The target is a nucleotidyltransferase family protein from Helicobacter, possibly a single domain of it.

Target sequence: MRSELYLAYQKTTKGREMTTEQNNILSYLAVLKPELEKVGVTKLGLFGSYAKGNTHHNSDIDIVYEIDFDRFKNTIGGGFKYLVFFDKLQQQIQQQFNTDVDLCDASSMPLDKKETLLQGAIYV

Starting nanobody (VHH) sequence: QVQLQESGGGLVQPGGSLRLSCAASGYTISTYGMNWVRQAPGEGREWVSGIFWDNGSTYYADSVKGRFTIARDNVKNTLYLLMDSLKSDDTAVYYCARVSLDLVTYDLRPYWGQGTQVTVSS

In silico complex, binder last:
């Protein structure tokens, strides 16, 4: 077990020190990202308890994304299509991991709010 | 029908090199992003490297940067992973993967190959 101080100070050279569950989620997101980028998803990552490796019963998988809305409109469409697309994406990830998922659109999130709410986020 | 077939794995000593191949059929590989993912015994799947569909921009996990190179040959419809300076931690089954997005249903469908074993052992 590594101390948080050691990890924060020396930045691990082992790459990501992650649980099997974290690796499965992150690799799935990384594989999806190229197609999601075609429709305007510019950032995609894991945050919250799953990113910290500190889950407890019924923890949701918290996923953050940022989107280039003009690209999204030009490929999928705006308005209701945005809502339907991301609802479908959420459902598909939930089916993949048999666990509730919460998608967070951080495209317009102020920097100070990102620093508090998305602390420890792991982006693919 | 989309199929991905990995090959080129094997047993290699630390510091050695291997080239993995992923032969694609049923589609043109330059129309999709392609990825390499690996799974060590008893571990989850770890993303290794990807190549974008449009201009072929490449990207890598921190654990392999500077040692691995992803490439594609559009004439042979084949994805490669050139692995140099191999370490015991690189021991895994390596998979190539792509995803399709259906623009009508919004379904994301991943396609995986069968994998090729890489073993780095002295």
């Amino acid at each position: 077990m590594r101390s948080e101080l050691y990890l924060a100070y020396q930045k691990t050279t082992k790459g990501r020190e992650m649980t099997t569950e974290q690796n499965n989620i992150l690799s799935y997101l990384a594989v999806l990202k190229p197609e999601l980028e075609k429709v305007g998803v510019t950032k995609l990552g894991l945050f919250g308890s799953y990113a910290k490796g500190n889950t407890h019963h019924n923890s949701d998988i918290d996923i953050v994304y940022e989107i280039d809305f003009d690209r999204f409109k030009n490929t999928i469409g705006g308005g209701f299509k945005y809502l339907v697309f991301f609802d479908k994406l959420q459902q598909q990830i939930q089916q993949q991991f048999n666990t509730d998922v919460d998608l967070c659109d951080a495209s317009s999130m102020p920097l100070d709010k990102k620093e508090t709410l998305l602390q420890g986020a792991i982006y693919v | 029908q989309v199929q991905l077939q990995e090959s080129g794995g094997g047993l290699v000593q630390p510091g050695g090199s291997l080239r993995l191949s992923c032969a694609a059929s049923g589609y043109t590989i330059s129309t999709y992003g392609m990825n390499w993912v690996r799974q060590a015994p008893g571990e989850g799947r770890e993303w290794v490297s990807g190549i974008f569909w449009d201009n072929g921009s490449t990207y890598y996990a921190d654990s392999v940067k500077g040692r691995f190179t992803i490439a594609r040959d559009n004439v042979k419809n084949t994805l490669y992973l050139l692995m140099d300076s191999l370490k015991s931690d690189d021991t895994a089954v390596y998979y190539c993967a792509r995803v399709s997005l259906d623009l009508v249903t919004y379904d994301l469908r991943p396609y995986w190959g069968q994998g090729t074993q890489v073993t780095v052992s002295s």

The site is helical and includes the target's hydrophobic Val31, Leu32, Leu36, Ile76, Val84 and Phe85, along with polar Glu35, Glu37, Lys38, Lys88 and Gln92. Numbering runs sequentially along each chain, without an antibody scheme. However plausible, all structures and binding effects here are computed, not measured. Each design mutates the parent sequence, meaning the best one so far.

Problem: Is predicted binding impaired by Y106R?

Solution: Yes, severely. In CDR3, Tyr106 rests against the target's Ile76, Val84, Phe85 and Lys88, whereas the mutant cannot be placed reliably. A positive charge probably suits neither the hydrophobic patch nor the adjoining lysine.

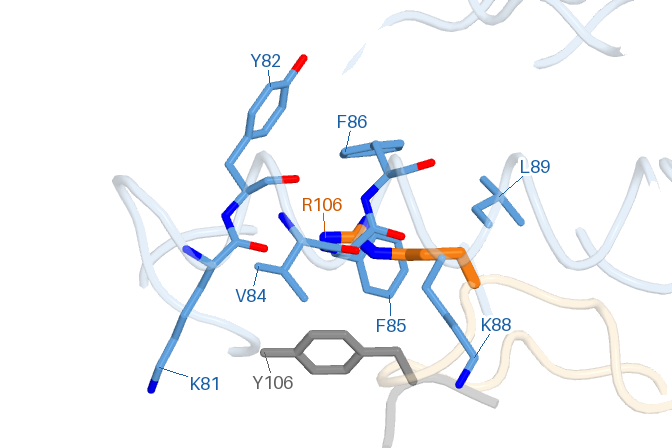
Y106R overlaid on the parent pose, with the old side chain gray, the new one orange, and target residues including Val84, Phe85 and Lys88 blue. These views use one predicted model apiece and draw its polar contacts as dashes; the discussion ignores those that don't recur across predictions.

Problem: Is the version with T31E and L108D a better binder than the parent sequence?

Solution: No, it is predicted to be much poorer, with no dependable pose. Originally, CDR1 Thr31 makes a backbone hydrogen bond to target Lys38, and CDR3 Leu108 lies against target Leu32 and Leu36. Burying aspartate among leucines is plausibly costly, though neither mutation is tested alone.

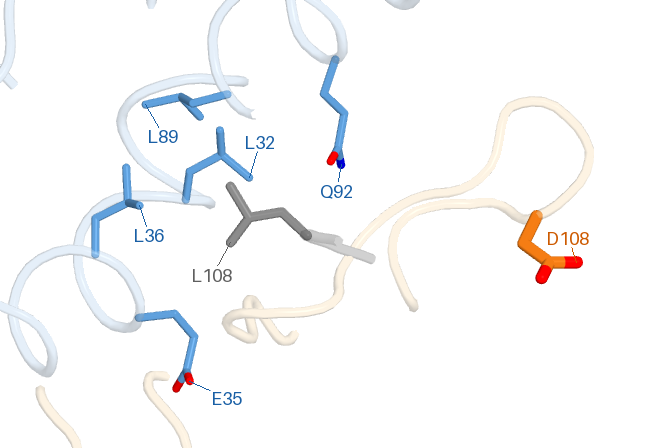
L108D overlaid on the parent pose, near target Leu32, Leu36 and Gln92.

Problem: Does F52L make this nanobody a better binder?

Solution: No, a far worse one in the prediction. CDR2 Phe52 leans on target Glu37, and with leucine no convincing complex emerges. That contact alone does not explain so large a loss.

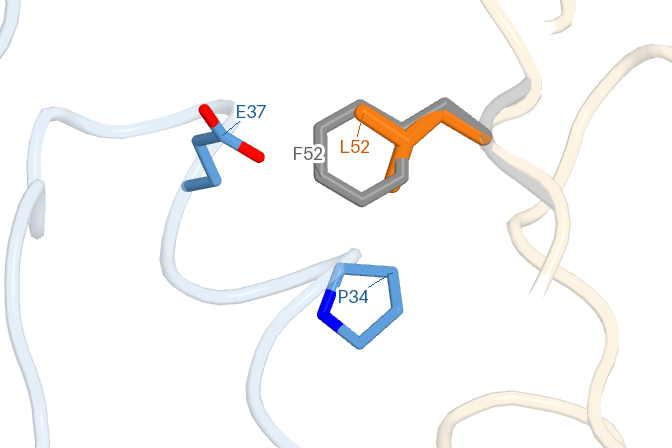
F52L overlaid on the parent pose, beside target Pro34 and Glu37.

Problem: How does N35I look for binding?

Solution: Poor; predicted binding deteriorates sharply. CDR1 Asn35 touches target Val31, while the mutant's placement is uncertain. Although isoleucine seems a natural partner for valine, this position may need the amide's shape or polarity.

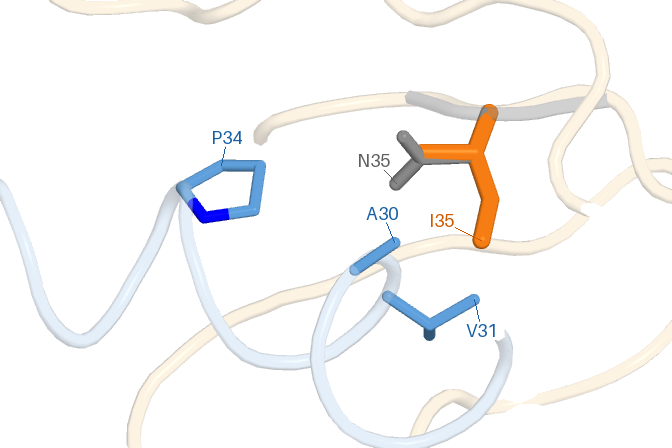
N35I overlaid on the parent pose, near target Ala30, Val31 and Pro34.

Problem: Is binding impaired by W53V?

Solution: Yes, predicted binding is greatly impaired. CDR2 Trp53 lies against target Lys38, and the valine design has no trustworthy pose. A short side chain probably cannot cover the lysine as a broad ring does.

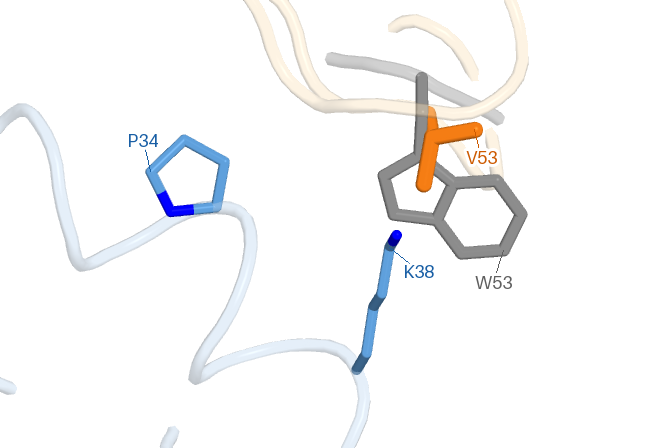
W53V with target Pro34 and Lys38.

Problem: Does the design with W53V and D107F outperform the parent sequence?

Solution: No, it is computed to be far poorer and cannot be positioned with confidence. Besides removing the tryptophan, it eliminates the salt bridge from CDR3 Asp107 to target Lys88. Since W53V is already damaging alone, the effect of D107F remains unknown.

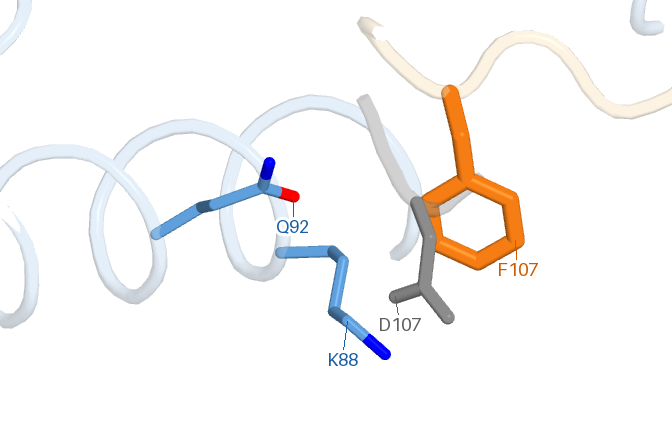
D107F overlaid on the parent pose, near target Lys88 and Gln92.

Problem: Does N35L make a better binder?

Solution: No, the modelled binder is much worse. No reliable arrangement replaces the one with Asn35 against target Val31. Both hydrophobic replacements fare badly, suggesting that polarity matters here.

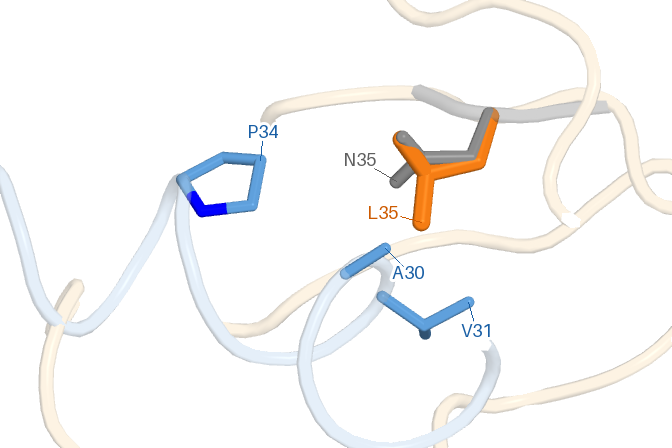
N35L overlaid on the parent pose, near target Ala30, Val31 and Pro34.

Problem: How does N55D look for binding?

Solution: Promising: predicted binding improves, and this design becomes the parent sequence. Neither residue at this CDR2 position contacts the target consistently, so the contacts leave the gain unexplained.

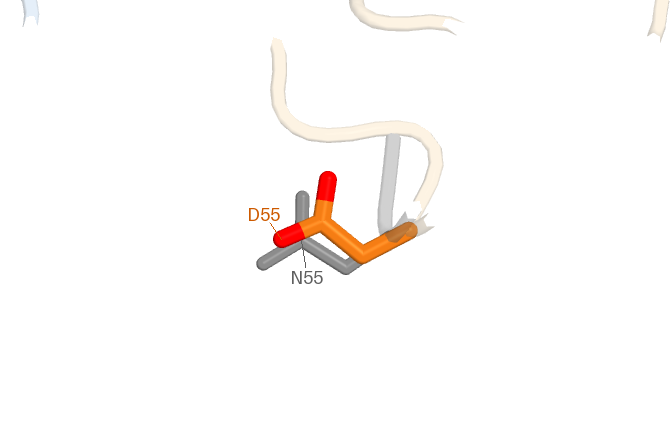
N55D, with no target residue close enough to draw.

Problem: Is binding impaired by W53Q together with T58Y?

Solution: Yes, heavily, according to the prediction. Gln53 still touches target Lys38 and adds a hydrogen bond to it, while CDR2 position 58 has no lasting contact before or after. However, binder Thr31, Tyr32 and Ala97 lose their respective contacts with target Lys38, Glu35 and Val31. These losses may outweigh the new bond, but cannot be assigned to either mutation.

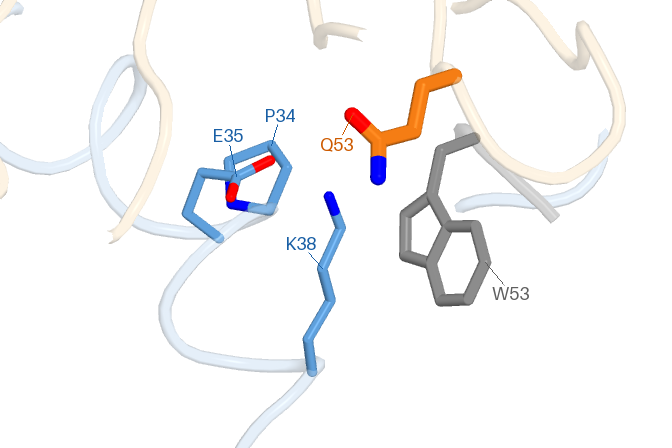
W53Q with target Pro34, Glu35 and Lys38.

Problem: Is the T31H version a better binder than the parent sequence?

Solution: No, it is expected to be poorer. Like threonine, histidine bonds to target Lys38 through its backbone, so the contacts do not account for the decline.

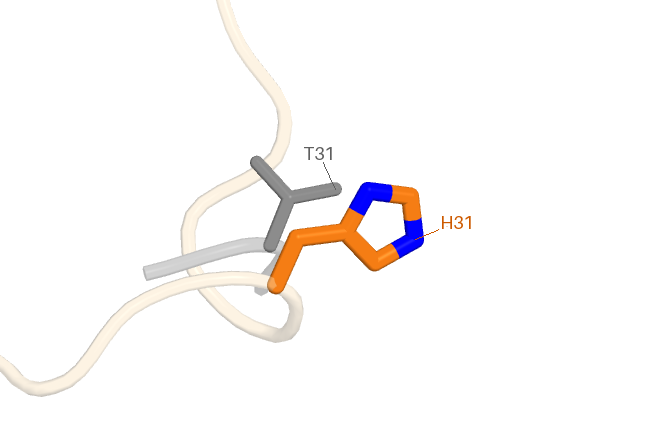
T31H, with no target residue near enough to show.

Problem: Does F52N make a better binder?

Solution: Yes, it is predicted to, and it joins N55D in the parent sequence. Phe52 by now touches target Arg2, Pro34 and Glu37, whereas Asn52 has no steady partner, so direct contacts do not explain the gain. Given the leucine result, albeit in an earlier parent sequence, polarity may matter more than simply removing the ring.

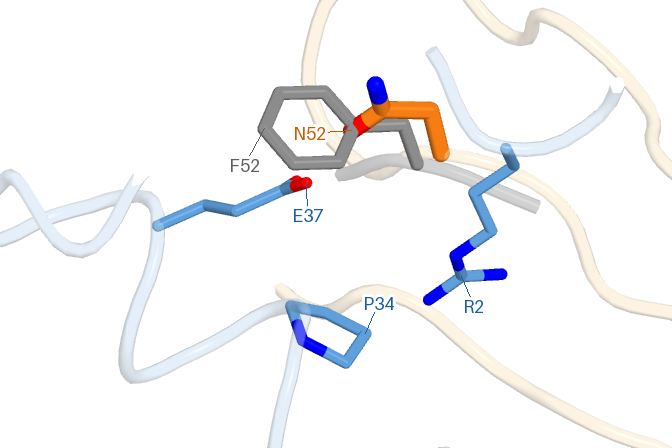
F52N with target Arg2, Pro34 and Glu37.

Problem: How does L108G look for binding?

Solution: Poor; computed binding falls steeply, and no credible pose remains. Leu108 nestles against target Leu32 and Leu36 while its backbone bonds to target Gln92. Glycine removes the hydrophobic side chain and may also loosen the loop.

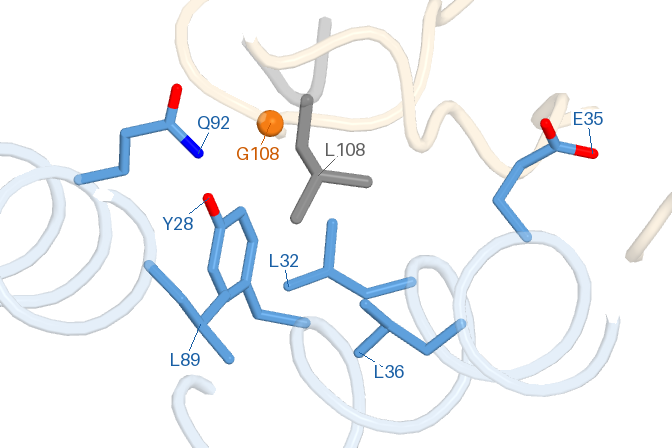
L108G overlaid on the parent pose, near target Leu32, Leu36 and Gln92.

Problem: Is binding impaired by I29S with G33S?

Solution: Not at all; predicted binding is enhanced, and both CDR1 mutations are carried forward. Position 29 makes no stable target contact either way. Gly33 only grazes target Pro34, but Ser33 sits against target Glu35 and hydrogen-bonds to it through both backbone and hydroxyl, good partners for a carboxylate.

The pose also shifts. Binder Tyr32 leaves target Glu35 and takes over from Thr31 in making a backbone bond to target Lys38, which Trp53 no longer covers. Binder Asn35 gains a hydrogen bond to the backbone of target Val31, and framework Trp47 reaches that valine too. Ser33 offers a plausible explanation, but the mutations are not tested separately.

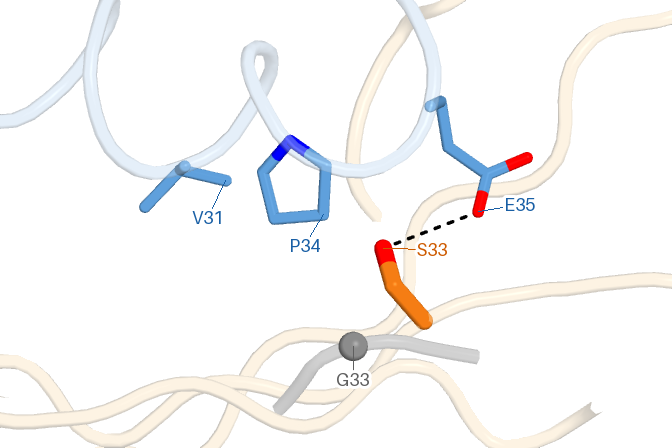
G33S with target Val31, Pro34 and Glu35.

Problem: Is the S100A version better than the parent sequence?

Solution: No, they are predicted to be on par, so Ser100 stays. Either residue at this CDR3 position merely brushes target Glu35, suggesting that the hydroxyl contributes little.

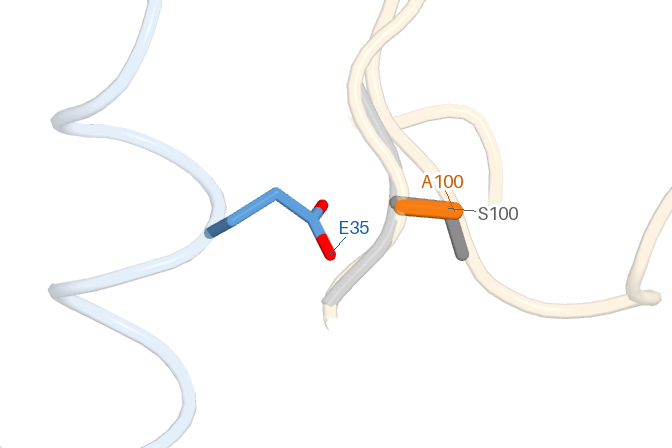
S100A with target Glu35.

Problem: Does T31V make a better binder?

Solution: No, modelled binding is about the same, and Thr31 stays. Threonine now only skims target Lys38, while valine skims both Lys38 and Glu35. Binder Asn52 gains a hydrogen bond to that lysine as Asn35 loses its bond to target Val31, perhaps an even trade.

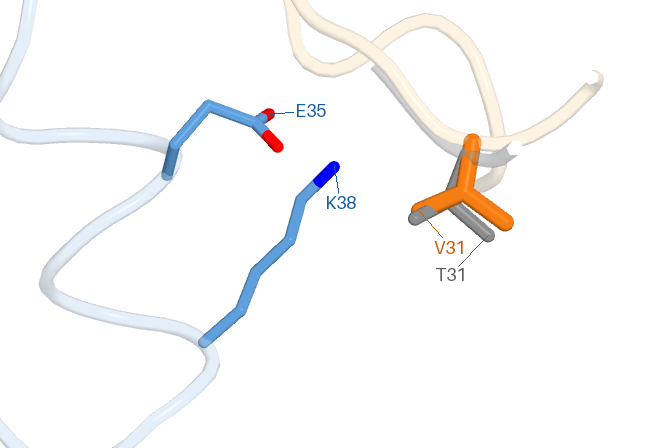
T31V with target Glu35 and Lys38.

Problem: How does Y106F look for binding?

Solution: Unremarkable, with predicted binding essentially unchanged, so Tyr106 is retained. Phenylalanine meets the same target residues, Ile76, Val84, Phe85 and Lys88, and binder Thr105 adds a backbone bond to the lysine. The ring appears to matter more than the hydroxyl.

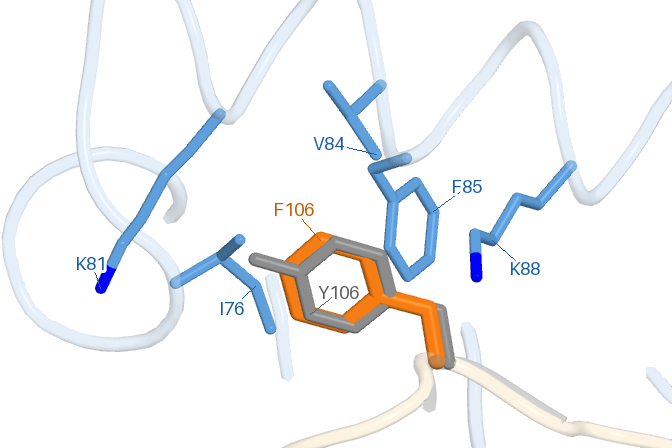
Y106F with target Ile76, Val84, Phe85 and Lys88.

Problem: Is binding impaired by A97Y with Y106R?

Solution: Yes, the predicted loss is large. CDR3 position 97 swaps a faint contact with target Val31 for one with target Tyr28, and Arg106 keeps only Ile76 of the tyrosine's partners. The pose moves, breaking the hydrogen bonds from binder Tyr32 and Ser33 to target Lys38 and Glu35. This fits the earlier Y106R result, although A97Y may contribute.

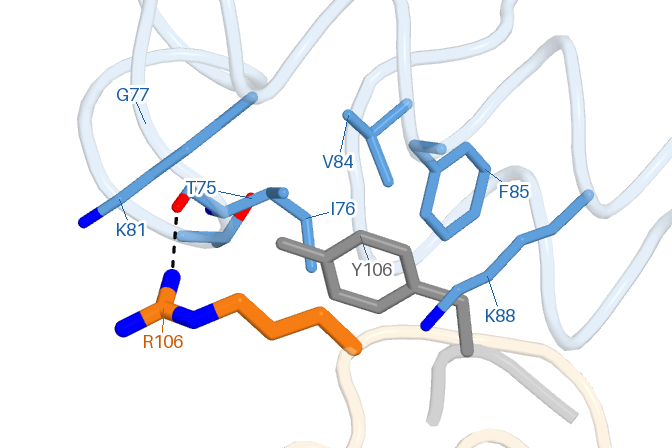
Y106R with target residues including Ile76, Val84, Phe85 and Lys88.

The best design in the series carries I29S, G33S, F52N and N55D. It is predicted to bind far better than the start, with a confidently modelled interface.

Final sequence: QVQLQESGGGLVQPGGSLRLSCAASGYTSSTYSMNWVRQAPGEGREWVSGINWDDGSTYYADSVKGRFTIARDNVKNTLYLLMDSLKSDDTAVYYCARVSLDLVTYDLRPYWGQGTQVTVSS

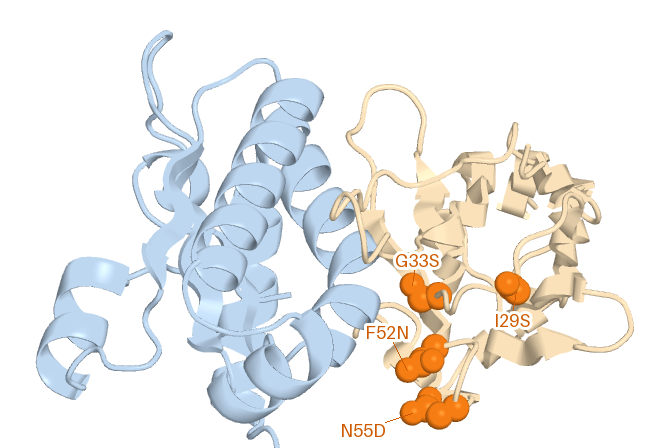
The final complex, with the target pale blue, the binder pale orange, and side chains that differ from the start as orange spheres.

Against this target, the predictions favor hydrophobic CDR3 side chains: an aromatic ring at 106 for the target's Ile76, Val84 and Phe85, and leucine at 108 beside target Leu36. Binder Val99, Leu101, Pro110 and framework Trp47 extend the packing. Polar groups supply hydrogen bonds and a salt bridge, pairing binder Ser33 with target Glu35, binder Asn35 with the backbone of target Val31, and binder Asp54 and the Tyr32 backbone with target Lys38. Asparagine at 52 and aspartate at 55 are also favored, despite lacking steady contacts.

The predictions disfavor arginine at binder position 106, loss of the leucine at 108, leucine or isoleucine at 35, leucine at 52 and histidine at 31. They also support keeping Trp53, although its replacements are tested only before the pose shifts.